# Fitting a minibinder to a DUF2794 domain

A tyrosine on an accessible β-strand marks this site on a DUF2794 domain-containing protein from Alphaproteobacteria. It offers a partner both an aromatic ring to lean against and a backbone to pair with. Every structure and binding effect described here is computed, and none has been measured.

Target: MSLILDIYGRMVMAGEAKDYGIGMAKDEAVFAIYRRHAETPTWSIVKTPRLANAQGAYSVLGGQGQVLRRGRDLKQVLRVFDGRRFDVV

Starting minibinder, 89 residues: MSPEELERLFRARLKFDDPEEKEAARAFIDNMLKPKPEAFREKIAKAIKKGKVRIYISKIGGKRTLMFRFSPDNFYEIGEAFEEFMEDQ

Predicted complex (target, then binder):
Amino acid sequence: MSLILDIYGRMVMAGEAKDYGIGMAKDEAVFAIYRRHAETPTWSIVKTPRLANAQGAYSVLGGQGQVLRRGRDLKQVLRVFDGRRFDVV
Amino acid sequence: MSPEELERLFRARLKFDDPEEKEAARAFIDNMLKPKPEAFREKIAKAIKKGKVRIYISKIGGKRTLMFRFSPDNFYEIGEAFEEFMEDQ
């Protein structure tokens, strides 16, 4: 099952997200999630492989660039989104 | 399309005047284009030629990041392939 796809898709269906982005910095891959009309990502899912054996390769950043969660396991890091009710209708 | 041809396409759309921006572009080429299957590069090139992508430098976690921003319409084609990269590492 695709972890990021499931979260992003549910955000889009709930109206919490619009565009997505893919990106690279030196040694980092980024999946960005944007709200409607946002110029900057509302959330960023970042993979930094050089940190895999240290603080963990995965992190989720908020819209101010703040680290919301970091860890070694992508599934566990993405649980930072579990407190959001995207499927409430 | 070869990595060199795709590089030419996106460099024509974006000016890199800053060393950090040049480094972000090099990272994208080296990590996302050169090692990836031809099919992934073709999907990116198709989006660029159709004007279905915004390409710019964004600051993510304090680092200048080369971002390709898409609407949700392209997520199955582009986002899925990128997420597999994020998960398979």

That tyrosine is the target's Tyr20. The binder's second strand pairs with the target's backbone at Tyr20, Ile22 and Met24. Its fourth helix lies over a hydrophobic patch that includes the target's Ile4, Leu5 and Phe31, and its second helix sits by the target's Met24 and Lys26. Each mutant is made from the running best, initially the starting design, and compared with it.

## 1. I60T

With I60T, the model finds binding about as likely as before. Ile60, in the binder's first strand, rests against the target's Val30 and Pro41, while the smaller, more polar threonine makes no lasting contact. These contacts appear to contribute little. The starting design stays.

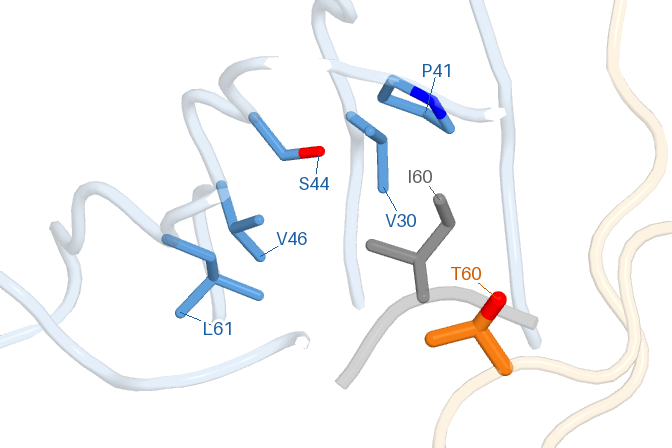
I60T near the target's Val30 and Pro41, with the old side chain in gray, the new one in orange and target residues in blue. Dashes in these pictures mark polar contacts in a single prediction; the description keeps to bonds found in a majority of the models.

## 2. G79I

The G79I mutant is more likely to bind, by the model. Gly79, in the binder's fourth helix, has no side chain and only grazes the target's Tyr20. Isoleucine reaches the target's Ile4, Leu5, Tyr8, Tyr20 and Phe31, and the binder's nearby Tyr76 gains contact with Leu5 and Tyr8.

A few contacts lapse elsewhere, but filling a hydrophobic gap probably outweighs them. Replacing glycine may also steady the helix. This mutant becomes the running best.

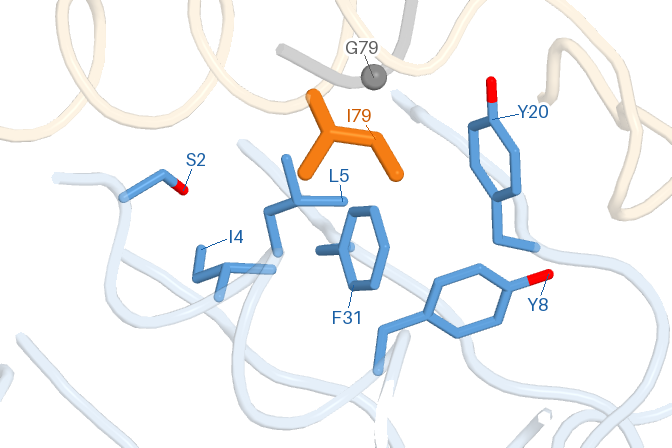
G79I among the target's Ile4, Leu5, Tyr8, Tyr20 and Phe31.

## 3. T65V

T65V leaves the predicted chance of binding essentially unchanged. Thr65, in the binder's second strand, touches the target's Gly23, Met24, Ala25 and Val30, and valine keeps all but Ala25. Both side chains are β-branched and similar in size, so shape may matter more here than the hydroxyl. Threonine is retained.

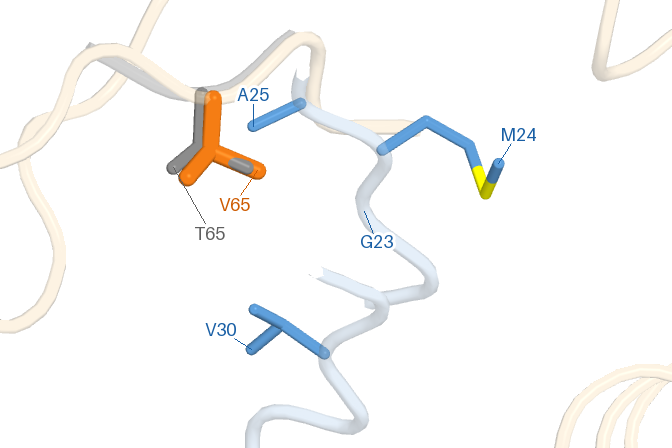
T65V beside the target's Gly23, Met24, Ala25 and Val30.

## 4. R54H and Y76V

Together, R54H and Y76V make the design less likely to bind in the model. Position 54, in the binder's first strand, has no steady target contact with either residue. Tyr76, in its fourth helix, covers the target's Leu5, Tyr8 and Tyr20, which the shorter valine fails to reach. The backbone hydrogen bond between the binder's Phe70 and the target's Tyr20 also disappears.

Losing the ring is a plausible cause, though the replacements are not separated here. Neither is kept.

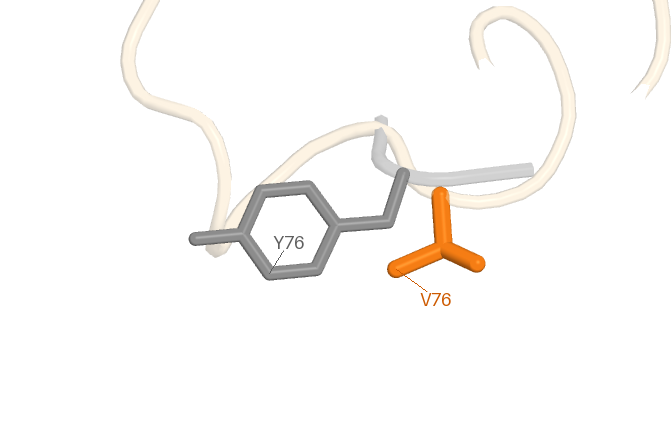
Y76V, with the old binder laid onto the new pose and no target residue close enough to draw.

## 5. R54G

After R54G, modelled binding is about equally likely. Neither arginine nor glycine engages the target from this first-strand position. Since the binder tolerates losing the whole side chain, Y76V looks the likelier source of the previous decline. The running best stands.

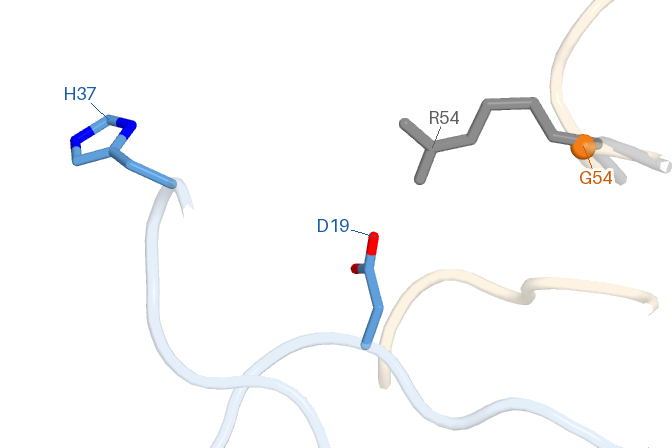
R54G near the target's Asp19 and His37.

## 6. R26D

R26D makes no clear difference to the predicted likelihood of binding. It reverses a charge in the binder's second helix, but neither side chain makes regular contact with the target, which may explain the indifference. Arginine stays.

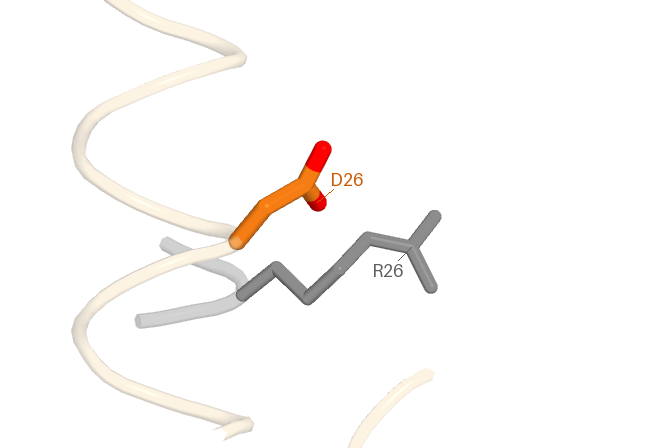
R26D, with no target residue close enough to draw.

## 7. S58R and E83M

The mutant carrying S58R and E83M is about as likely to bind as the running best, by the model. Ser58, in the binder's first strand, has no target partner, whereas arginine forms a salt bridge with the target's Glu39.

In the binder's fourth helix, Glu83 hydrogen-bonds to the target's Ser2 and the backbone of Leu3 and Ile4. Methionine gives up those bonds while adding nonpolar contact with Leu5 and Phe31. The binder's Phe70 also loses its backbone bond to the target's Tyr20. Gains and losses may cancel, and the pair is set aside.

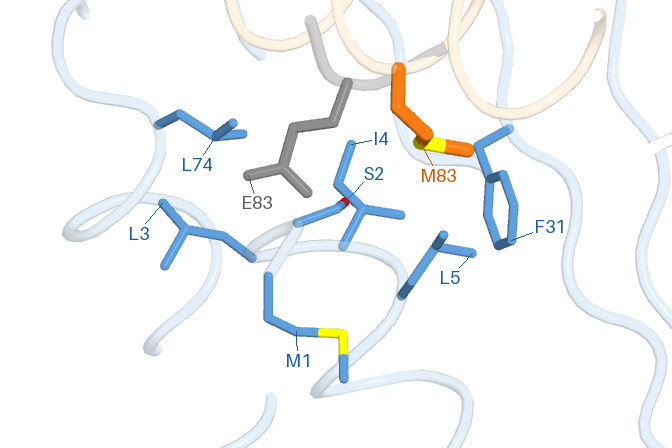
E83M beside the target's Ser2, Leu3, Ile4, Leu5 and Phe31.

## 8. F16I and F68V

By the model, F16I with F68V is more likely to bind. Position 16 lies in a binder loop and stays clear of the target. Position 68, in the second strand, keeps its backbone hydrogen bond to the target's Ile22. Elsewhere, the binder's Phe82 gains contact with the target's Met24, and its Glu87 with the target's Leu74.

The replaced residues' own contacts do not explain the gain. Smaller side chains may let the binder settle differently, but neither replacement can be credited alone. Both join G79I in the running best.

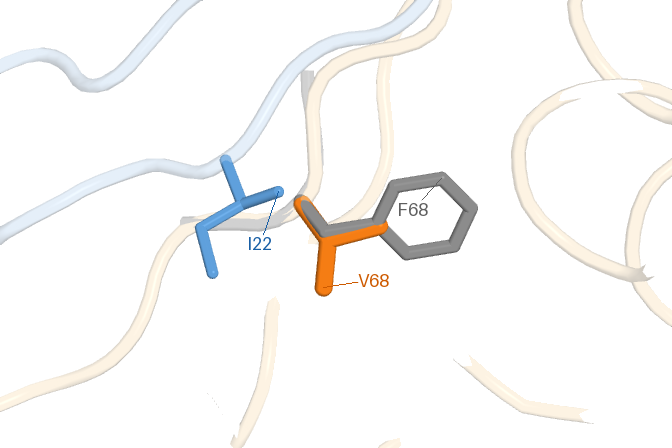
F68V next to the target's Ile22.

## 9. D18S

The computed prospect of binding holds steady with D18S. This binder loop position has no persistent target contact as aspartate or serine, so its charge seems unimportant to the interface. The replacement is not adopted.

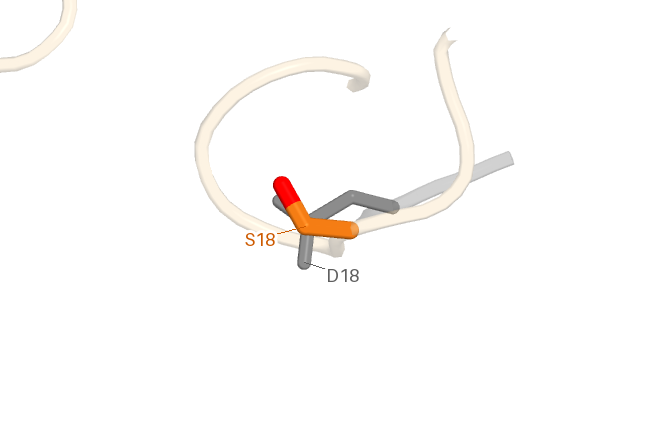
D18S, with no target residue near enough to show.

## 10. E23W and F28E

Combining E23W and F28E yields a design the model considers less likely to bind. Both lie in the binder's second helix. Glu23 touches the target's Lys26, a contact tryptophan loses. Phe28 covers the target's Ile22 and Met24, while glutamate only brushes Met24.

A carboxylate is a poor match for that nonpolar surface, although either replacement could be responsible. Both are dropped.

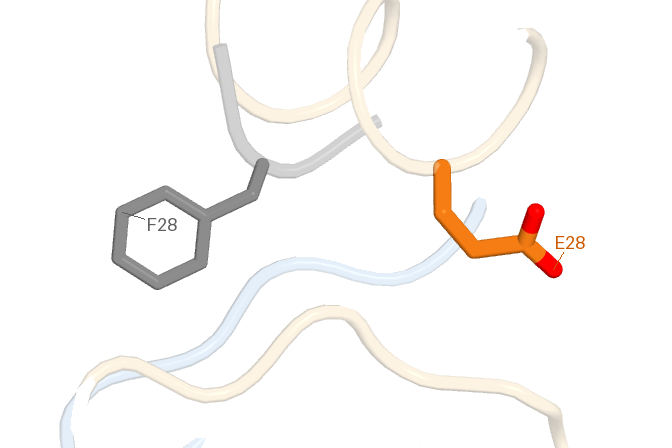
F28E, with the old binder laid onto the new pose and no target residue within drawing range.

## 11. F75A

F75A is predicted to be less likely to bind. Phe75, in the loop before the binder's fourth helix, makes a backbone hydrogen bond to the target's Tyr20. Alanine touches Tyr20 without that bond, and the binder's Tyr76 loses contact with the target's Tyr8 and Tyr20.

Alanine has the same backbone groups, so the phenyl ring probably helps by holding the loop and its neighbor in position. Phenylalanine stays.

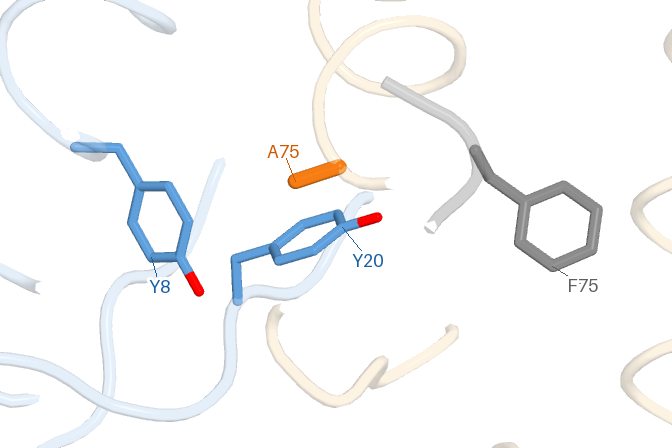
F75A near the target's Tyr8 and Tyr20, with the old binder laid onto the new pose.

## 12. M32R and K63F

With M32R and K63F, binding becomes far less likely in the model. Arginine at 32, in the binder's second helix, still touches the target's Ile22 and Met24, but brings a charge to a surface that methionine covered. Phenylalanine at 63, in the second strand, removes a positive charge near the target's Arg50 and lies against Arg50 and Glu28.

The contacts alone do not account for so large a fall. Partly burying arginine could be costly, but the pair leaves that unproven. Neither is carried forward.

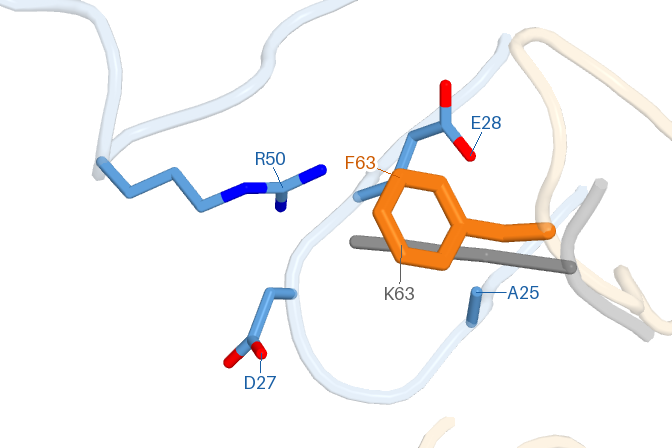
K63F near the target's Asp27, Glu28 and Arg50.

## 13. E23Q and Q89L

The model rates E23Q with Q89L less likely to bind. Glutamine at 23, in the binder's second helix, lacks glutamate's charge and scarcely reaches the target's Lys26. At the binder's C-terminus, leucine gains the target's Met24, Ala29 and Pro49 but loses Gln89's backbone hydrogen bond to Lys47. The binder's Met32 also leaves the target's Ile22 and Met24.

The new hydrophobic contacts apparently do not repay these losses, and the running best is unchanged.

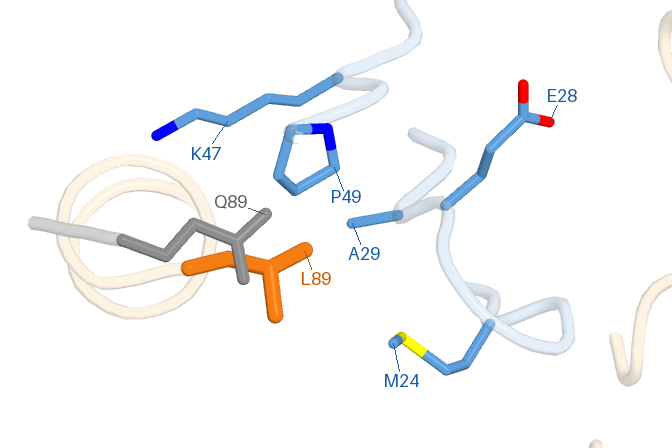
Q89L among the target's Met24, Ala29, Lys47 and Pro49.

## 14. T65V and M67A

Pairing T65V with M67A makes binding less likely, by the model. In the binder's second strand, Val65 keeps the target's Gly23 and Met24 and adds Ala25. Met67 stretches across the target's Gly21, Ile22 and Gly23, a surface alanine hardly reaches.

Glycines leave room that a long partner side chain can fill. Because T65V alone was neutral in an earlier background, M67A is the likelier cause. Both are discarded.

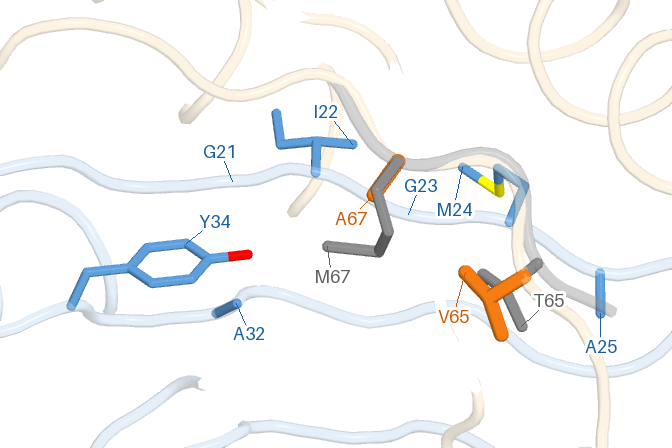
T65V and M67A along the target's Gly21, Ile22, Gly23, Met24 and Ala25.

## 15. S71V and F85V

A design with S71V and F85V is less likely to bind, the model predicts. Position 71, in a binder loop, only skims the target either way. Phe85, in the fourth helix, rests on the target's Met24 and Ala29. Valine loses both, though its backbone gains a hydrogen bond to the target's Lys47.

The binder's Phe70 again loses its backbone bond to the target's Tyr20. Weaker packing or disturbed strand pairing could explain the result, and the pair is not kept.

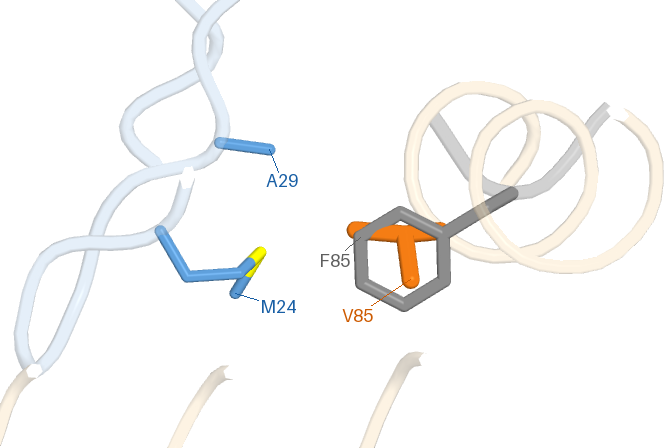
F85V near the target's Met24 and Ala29.

## 16. A27P and P72E

A27P plus P72E leaves the design less likely to bind by prediction. Position 27 stays at the fringe of the target's Met24 and Ala25, but proline can strain the binder's second helix. Pro72, in a binder loop, leans on the target's Lys18, whereas glutamate only glances off Lys18 and Asp19.

The binder's Asn74 and Tyr76 both let go of the target's Tyr20, perhaps because the loop loses rigidity. Either replacement may contribute, and neither is retained.

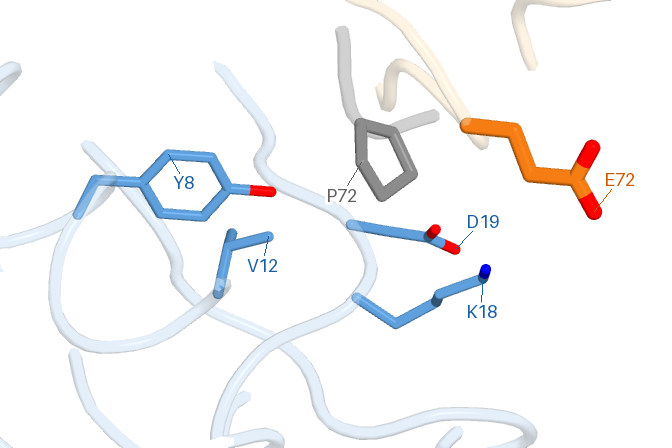
P72E near the target's Lys18 and Asp19.

## The resulting design

The best design is mutant 8, carrying F16I, F68V and G79I. By the model, it is far more likely to bind than the starting design, and its interface is predicted with confidence.

Final sequence: MSPEELERLFRARLKIDDPEEKEAARAFIDNMLKPKPEAFREKIAKAIKKGKVRIYISKIGGKRTLMVRFSPDNFYEIIEAFEEFMEDQ

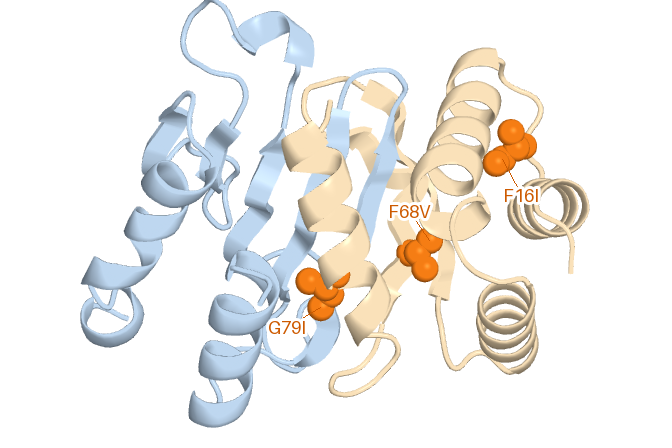
The final complex, with the target in pale blue, the binder in pale orange and side chains that differ from the start as orange spheres.

## What this target wants

The predictions favor a binder strand whose positions 66, 68 and 70 pair with the target's backbone at Met24, Ile22 and Tyr20, beside a helix that fills the hydrophobic patch. The clearest evidence supports a branched nonpolar residue at binder position 79, reaching the target's Ile4, Leu5, Tyr8, Tyr20 and Phe31, and phenylalanine at binder position 75.

Paired replacements suggest keeping the binder's aromatic residues at 28, 76 and 85, long nonpolar side chains at 32 and 67, Glu23 near the target's Lys26, and Pro72. Ile16 and Val68 are favored as a pair. The binder's Phe82 in the patch and Arg69's salt bridge to the target's Asp19 persist in the final model, though neither residue is varied.

The predictions discourage shrinking side chains that cover the target, placing charges against its Ile22 and Met24, and disturbing the loop beside its Tyr20. The replacements tried alone at binder positions 18, 26, 54, 60 and 65 make little predicted difference.